Researcher: The target is the Ricin B lectin domain-containing protein from Jaapia argillacea MUCL 33604: MSNVTGKLQSGTYRIKNVDSGAFATLPDANTGSAVIASKDTDNDDTKWNITLLSSDKYLVANYVFANYAYVGAAPSSGDRVAARSDQYQWVIKETSTKGQYLIYPNNNDSLFWGLVSGTDKTAVKLDSAANDKDKWNFIRAQA

The starting nanobody, numbered sequentially along its chain, is: EVQLVESGGGLVQAGGSLRLSCVASGITISKDAMAWYRQPPGNERDWVATISKSFTRYADSVKGRFTVSRDNAKNTLYLQMNSLEPEDTATYYCWDANNNIWGQGTLVTVSS

Predicted complex (target, then binder):
């Protein structure tokens, strides 16, 4: 599997943290469950359906659970990225390093999806830094 | 055209059992991630169970009582519901993740 580059297109992807190599996943379809780290490379719950909208924003839906990655209207540093049935529009933008992306709230360009450790079940949280722990590779996955 | 049609709902006494069916057409479900959801009267739709090629998972409220399965020859997803409680009263929906298609629902009413 190879990392995509360029403007991210609609499709099914695994989302891998640059620092740890862990994948973003959901553990279930419960409202409020955190997006968490998983090192499992074969599970369908590490797949995400990503939809590029005409607004140039993205919906990030888990492939096997009918929930979107979501934060509230007033995101703050340290907030968990959580699952909701409500849509949330994210900004996903490639950095100066090809194949590496930042994912951030549509109303705050200074907070990013971050993962402090790749240990299984570590929650993805909004982080004010933009280092390798806050950067992600997108890898096309079979739908 | 992908279609999902649920059936098997009805009125049942608490402690009873029902088996719901979701017949798929236009796709072969053996490879799809599929799920059951339910919507209690006056409430939001709740997740019940998911089956994929790699796992089966259940909501905590139904673990040990409900079993999701599929019959590839019949292209049908099942939900076996045992030890039913009044709180299980809801319209049950089948969902196909690959196509993001929902069925029309089948009503389950569990009386005390």
């Amino acid at each position: 599997m190879s990392n995509v580059t360029g403007k991210l297109q609609s499709g099914t992807y695994r989302i891998k943290n640059v620092d740890s190599g862990a994948f973003a996943t959901l553990p279930d379809a419960n409202t409020g469950s955190a997006v968490i780290a998983s090192k499992d490379t074969d599970n369908d719950d590490t797949k995400w359906n990503i939809t590029l909208l005409s607004s140039d924003k993205y919906l990030v839906a888990n492939y096997v659970f009918a929930n979107y990655a979501y934060v509230g209207a007033a995101p703050s540093s340290g907030d968990r990225v959580a699952a909701r049935s409500d849509q949330y529009q994210w900004v996903i933008k490639e950095t100066s390093t090809k194949g590496q992306y930042l994912i951030y709230p549509n109303n705050n360009d200074s907070l990013f999806w971050g993962l402090v450790s790749g240990t299984d079940k570590t929650a993805v949280k909004l982080d004010s830094a933009a280092n390798d722990k806050d950067k992600w590779n997108f890898i096309r996955a079979q739908a | 055209e992908v279609q999902l049609v649920e059936s098997g709902g009805g009125l049942v006494q608490a402690g009873g059992s029902l088996r719901l069916s979701c017949v798929a057409s236009g796709i072969t479900i053996s490879k799809d991630a599929m799920a059951w959801y339910r919507q209690p009267p006056g409430n939001e739709r709740d997740w019940v169970a998911t089956i994929s090629k790699s796992f089966t998972r259940y909501a905590d409220s139904v673990k040990g009582r409900f079993t999701v399965s599929r019959d590839n020859a019949k292209n049908t997803l099942y939900l076996q519901m045992n030890s039913l409680e009044p709180e299980d009263t809801a319209t049950y929906y089948c969902w196909d993740a690959n196509n993001n298609i929902w069925g029309q629902g089948t009503l389950v009413t569990v009386s005390s």

Modeller: Every structure and binding effect here is computed rather than measured.

Researcher: The first variant makes S54N and F55M in the binder's CDR2. S54 hydrogen-bonds to target D44, and F55 rests against target N43, D44, D45, V64 and F65. What happens?

Modeller: The pair is predicted to be neutral, so the starting design stays. N54 bonds to the backbone of target D42 and D44, while M55 keeps only D45 and V64. An aromatic ring at 55 appears dispensable.

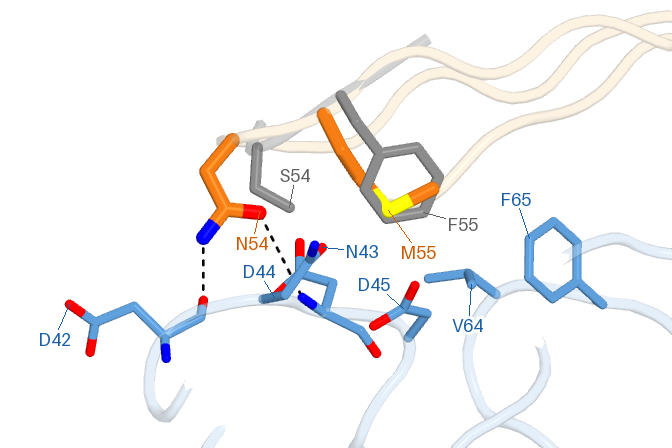
Binder F55M and S54N, with old side chains gray and new ones orange, near target D42, D44, D45 and V64 in blue. Each close-up shows one of several predicted models, with close polar atoms joined by dashes; only those that persist from model to model count as bonds in the text.

Researcher: What about S52E with F55I? Binder S52 hydrogen-bonds to target D44, which F55 also touches.

Modeller: This is predicted to be strongly deleterious, and no reliable pose emerges. Glutamate may be repelled by the acidic D44, though the branched isoleucine could also fit poorly.

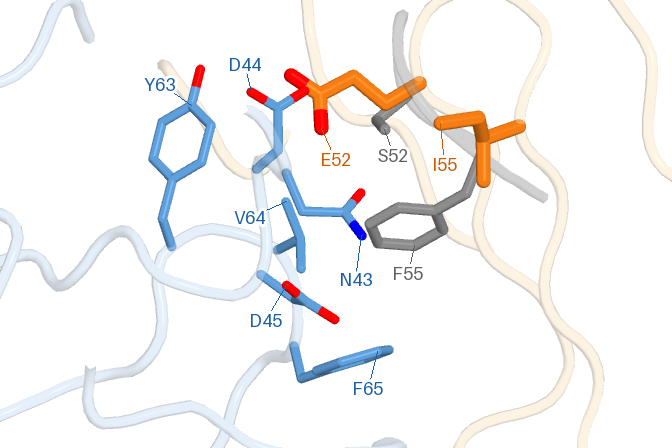
Binder F55I and S52E, laid onto the earlier pose beside target D44, D45, V64 and F65.

Researcher: And T50L with S54Y? In CDR2, T50 lies against target F65, while S54 bonds to target D44.

Modeller: The prediction is strongly deleterious, with the binder's placement uncertain. Both replacements enlarge a small polar residue, so crowding is plausible.

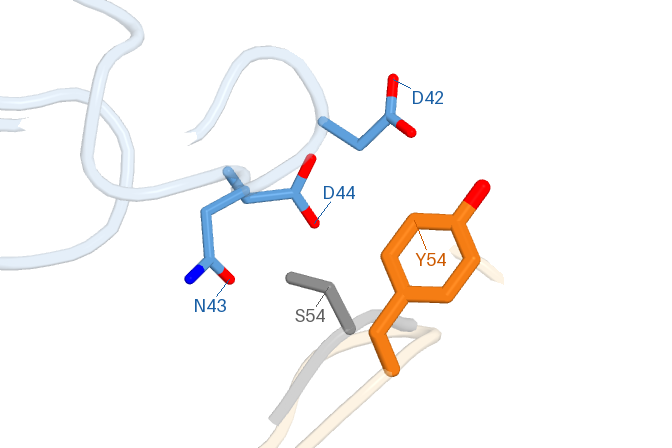
Binder S54Y, overlaid on the earlier pose near target D42, N43 and D44.

Researcher: Next come T28S in CDR1 and N100R in CDR3. Neither original residue touches the target steadily.

Modeller: Together they are predicted to be beneficial, and both carry forward. R100 hydrogen-bonds to target Y68, while S28 still has no lasting contact. Arginine's reach is the likelier explanation, although the replacements are not tested separately.

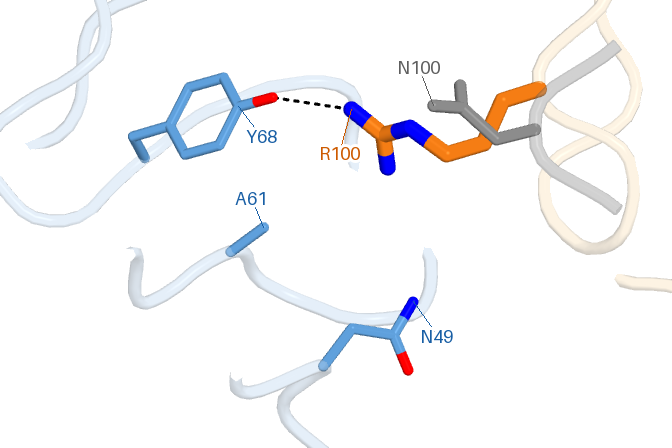
Binder N100R with target N49, A61 and Y68.

Researcher: On that design, what do K53R and S54T do? Binder K53 only grazes target D44, and S54 touches target N43 and bonds to the D44 backbone.

Modeller: They are predicted to be strongly beneficial, giving a new best design so far. R53 forms a salt bridge with D44, despite the target's positive K47 nearby. T54 keeps the backbone bond and adds one to N43. Elsewhere, binder R100 gains a bond to the target's A66 backbone and packing against Y68, while binder W95 loses target F65. Better polar pairing with the acidic patch probably contributes.

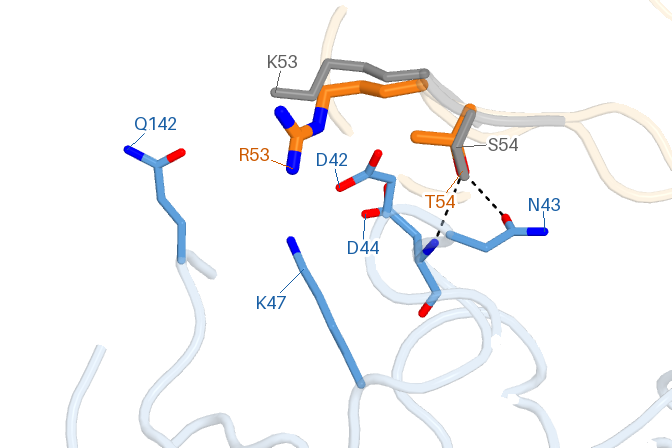
Binder S54T and K53R with target N43, D44 and K47.

Researcher: How about T50I with F55W? Both current residues touch target F65, and F55 also meets N43, D45 and V64.

Modeller: That variant is predicted to be strongly deleterious and has no dependable pose. Enlarging both side chains may overfill the space around F65.

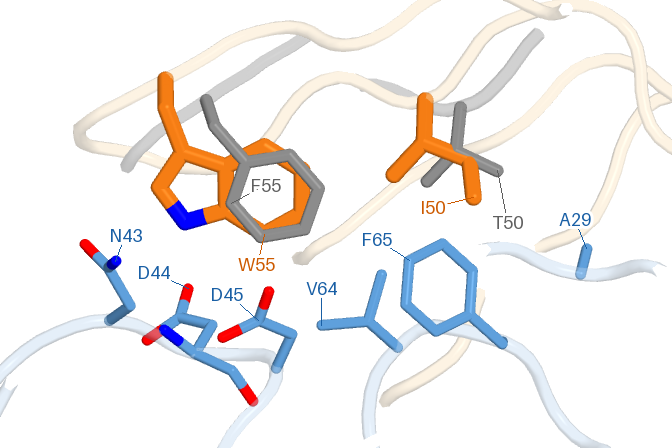
Binder F55W and T50I with target N43, D45, V64 and F65.

Researcher: What of T54S with R100K? Binder T54 bonds to target N43 and D44, and R100 both bonds to and lies against target A66 and Y68.

Modeller: These are predicted to be deleterious. S54 retains only the D44 backbone bond and K100 only the Y68 bond, although binder N98 gains one to the target's Y63 backbone. Threonine's methyl may orient its hydroxyl, and lysine lacks arginine's broad hydrogen-bonding head, so either could matter.

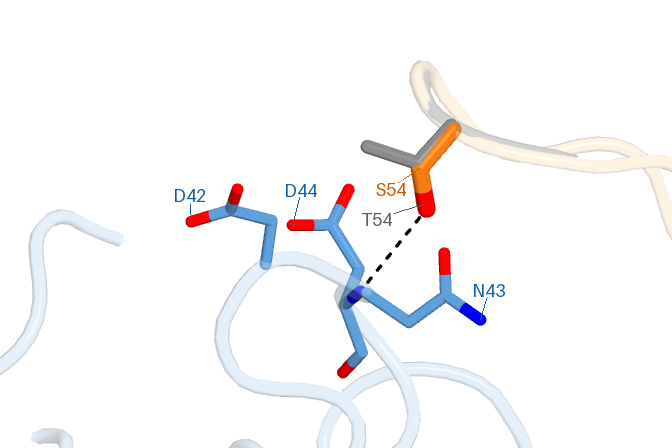
Binder T54S with target D42, N43 and D44.

Researcher: Suppose F55Y comes with A97Y. F55 sits among target N43, D45, V64 and F65, and A97 in CDR3 brushes target Y63, V64 and A66.

Modeller: A strongly deleterious effect is predicted, without a trustworthy pose. There may be too little room for a ring at 97 or an added hydroxyl at 55.

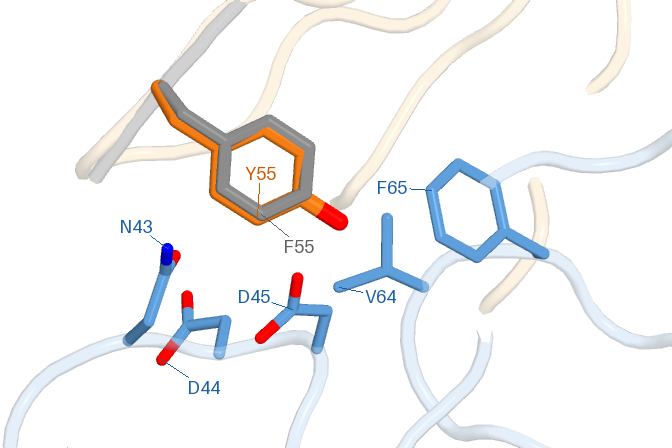
Binder F55Y, superimposed on the earlier pose near target N43, D45, V64 and F65.

Researcher: And T54H with R100Y? These replace the residues bonding to target N43 and D44, and to A66 and Y68, respectively.

Modeller: They are predicted to be strongly deleterious. H54 touches N43 but bonds to the target's D42 backbone instead, and Y100 merely skims target N49 and Y68. Losing the original hydrogen bonds at both sites probably outweighs the new one.

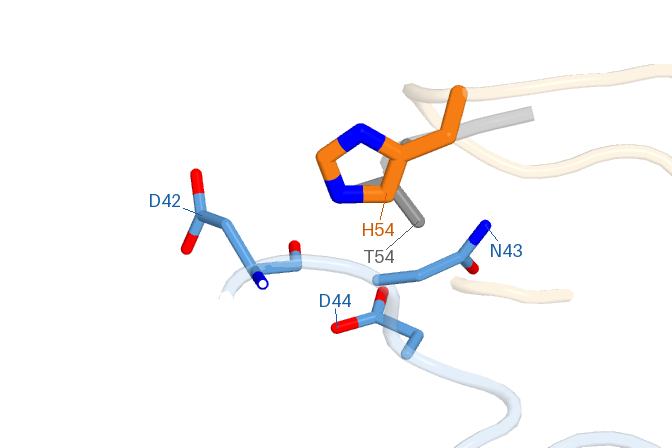
Binder T54H with target D42, N43 and D44.

Researcher: What if T54S is paired with N98T? T54 bonds to target N43 and D44, while N98 in CDR3 bonds to and rests on target Y63.

Modeller: The combination is predicted to be deleterious. S54 keeps only the N43 bond, and T98 bonds to Y63 without the packing. Binder R100 also loses its A66 backbone bond and Y68 packing. In both T54S variants serine holds only part of threonine's network, which suggests a preference without isolating it.

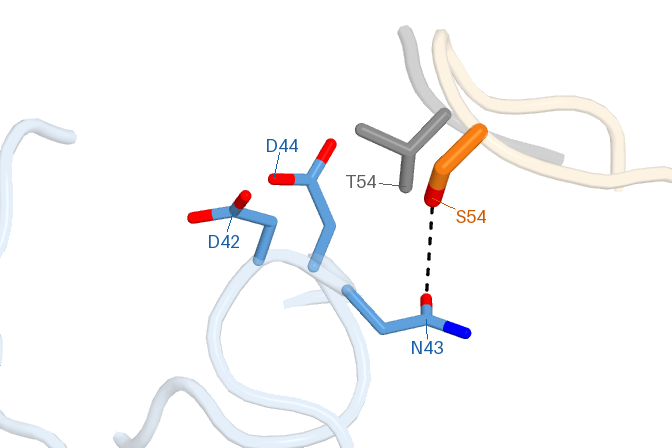
Binder T54S beside target D42, N43 and D44.

Researcher: Take N98W with R100V, changing the CDR3 contacts with target Y63, A66 and Y68.

Modeller: Here the prediction is strongly deleterious. W98 lies against Y63 without a hydrogen bond, and V100 makes no persistent contact. Valine is probably too short, and its side chain cannot hydrogen-bond.

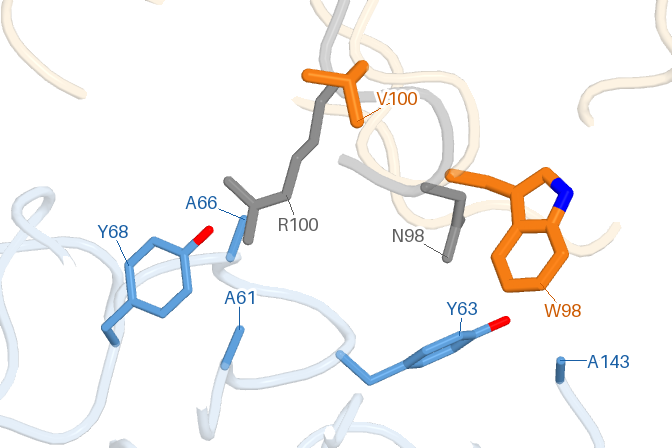
Binder N98W and R100V with target Y63, A66 and Y68.

Researcher: How do S52R and F55R fare? In the best design so far, S52 touches target V64, as does F55 along with N43, D45 and F65.

Modeller: They are predicted to be strongly deleterious, leaving the pose unresolved. Although the patch is acidic, long charged side chains may fit badly beside the nonpolar V64 and F65.

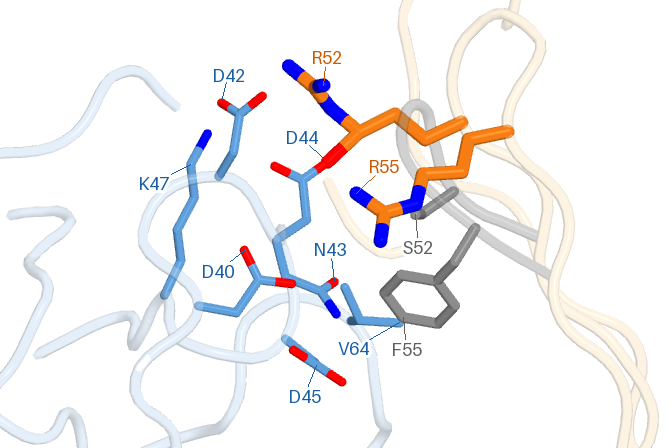
Binder F55R and S52R with target D42, D44, D45 and V64.

Researcher: Consider F55M with R57K. Both current residues touch target D45 and F65, with R57 salt-bridging D45 and also bonding to the target's P27 backbone.

Modeller: This pair is predicted to be deleterious. M55 keeps the same neighbours, and K57 keeps the polar links but loses F65. Binder R53 loses its salt bridge to target D44, while S52 and T54 gain bonds there. Since F55M appeared in a neutral variant, lysine is the likelier cause, though the background differs.

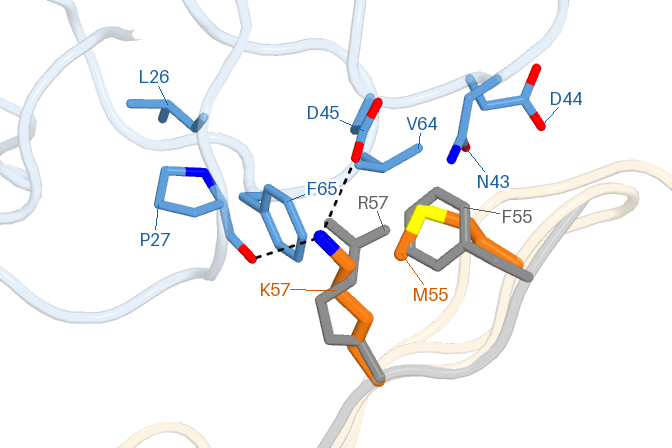
Binder F55M and R57K with target P27, D45, V64 and F65.

Researcher: And R53Y with N98L? R53 salt-bridges target D44, and N98 hydrogen-bonds to target Y63.

Modeller: The predicted effect is strongly deleterious. Y53 hardly reaches D44, and L98 leaves Y63 for target A143. Each replacement removes a polar interaction, which probably explains the decline.

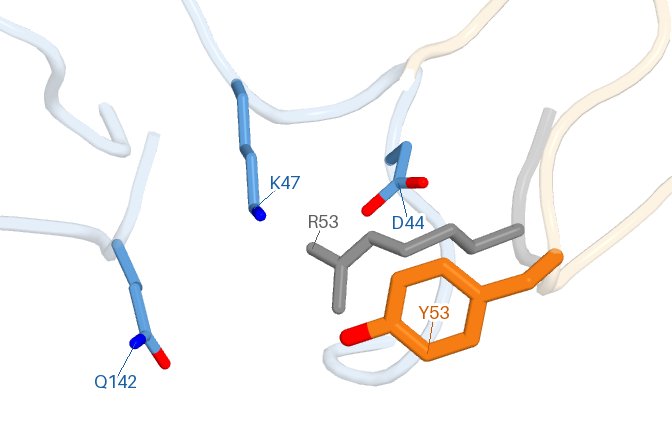
Binder R53Y with target D44, K47 and Q142.

Researcher: What about F55R with A97F? F55 contacts target N43, D45, V64 and F65, while A97 lightly touches Y63, V64 and A66.

Modeller: That is predicted to be strongly deleterious, with no convincing placement. Charge at 55 or bulk at 97 could be responsible, and each also appeared in an earlier variant that lacked a clear pose.

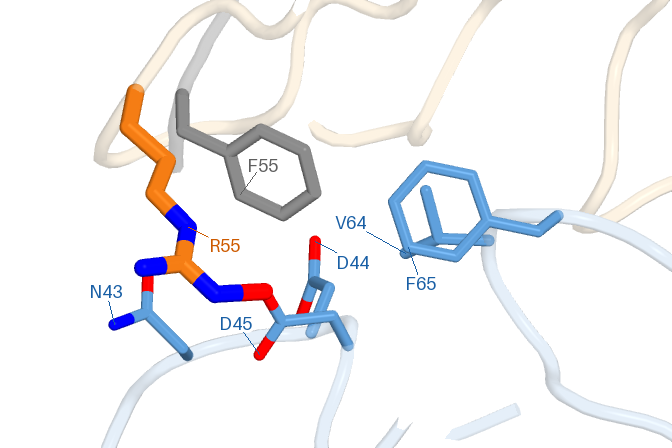
Binder F55R with target N43, D45, V64 and F65.

Researcher: Then K31N with F55L? K31 in CDR1 has no stable contact, and F55 still meets target N43, D45, V64 and F65.

Modeller: This variant is predicted to be beneficial and becomes the best design so far. N31 grazes target Y63, L55 touches just N43 and D45, and binder S52 and T54 gain hydrogen bonds to target D44. The smaller leucine may let CDR2 settle against D44, but K31N could contribute too.

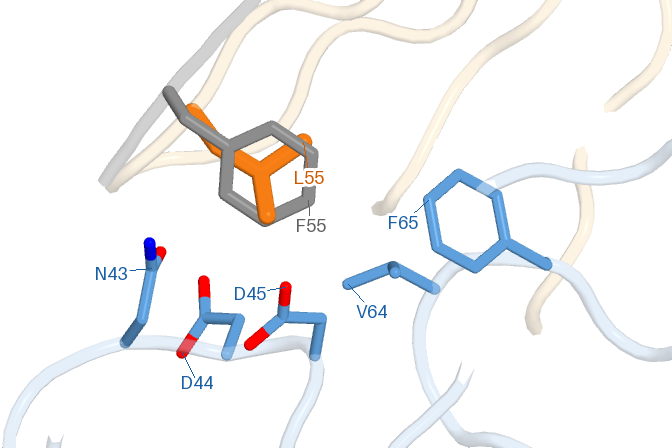
Binder F55L with target N43, D44, D45, V64 and F65.

Researcher: From there, what do T54L and R57L do? T54 bonds to target N43 and D44, and R57 engages target P27, D45 and F65.

Modeller: They are predicted to be strongly deleterious, and the pose is uncertain. The likely reason is that leucine side chains supply neither the hydrogen bonds nor the salt bridge.

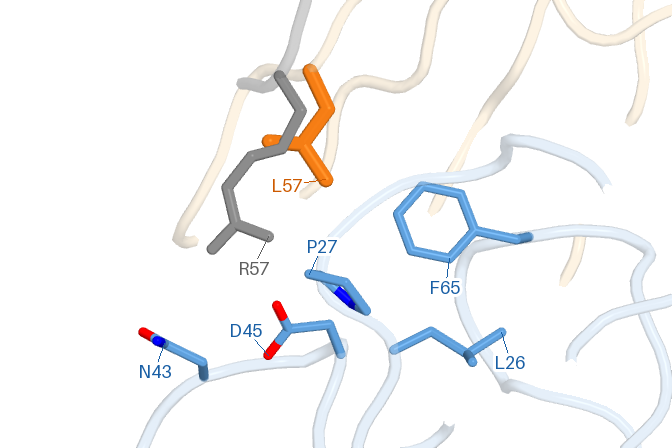
Binder R57L with target P27, D45 and F65.

Researcher: And T50Y with R57Y? Both current residues lean on target F65, and R57 also links to P27 and D45.

Modeller: The prediction is strongly deleterious, again without a reliable pose. Tyrosine cannot form the D45 salt bridge, and the added rings may crowd F65.

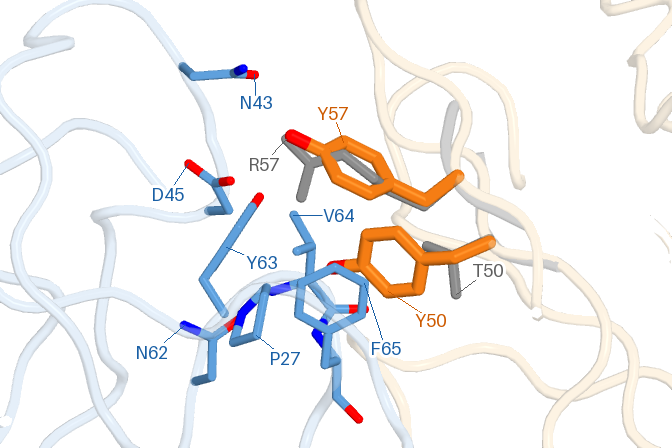
Binder T50Y and R57Y, laid onto the earlier pose near target P27, D45 and F65.

Researcher: Which design is best overall?

Modeller: The one carrying T28S, K31N, K53R, S54T, F55L and N100R. Together these are predicted to be strongly beneficial relative to the start, with a confidently modelled interface. Its sequence is: EVQLVESGGGLVQAGGSLRLSCVASGISISNDAMAWYRQPPGNERDWVATISRTLTRYADSVKGRFTVSRDNAKNTLYLQMNSLEPEDTATYYCWDANNRIWGQGTLVTVSS

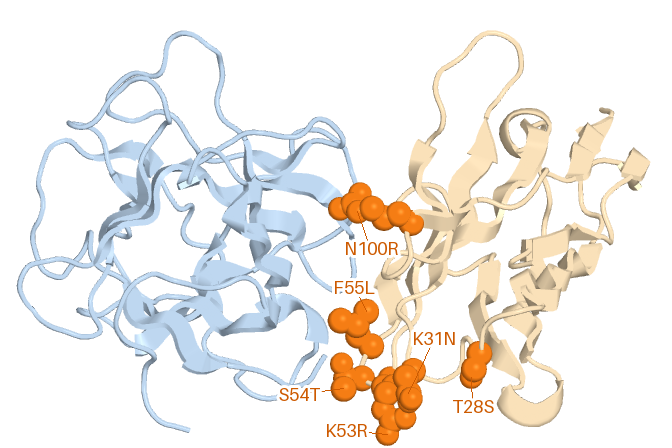
The final complex, with the target pale blue, the binder pale orange and side chains that differ from the start as orange spheres.

Researcher: So what does this target want from a binder?

Modeller: In CDR2, the predictions favor small hydroxyl residues, with binder S52 and T54 bonding to target D44 and T54 also to N43. They favor arginine at 57, linking target D45, P27 and F65, and a moderate hydrophobic residue such as leucine at 55. Arginine at 53 accompanies a large gain, although its salt bridge is not among the final contacts.

In CDR3, they favor asparagine at 98 for bonding to target Y63, and arginine at 100 for reaching A66 and Y68. Binder A33, W47 and T50 add packing against target V64, the D28–A29 loop and F65, respectively.

They disfavor variants with larger residues at 50, 52 or 97, aromatics or leucine at 54, arginine or bigger rings at 55, or any tested replacement of the arginines at 53, 57 and 100. Because replacements come in pairs, each single-position preference remains an inference.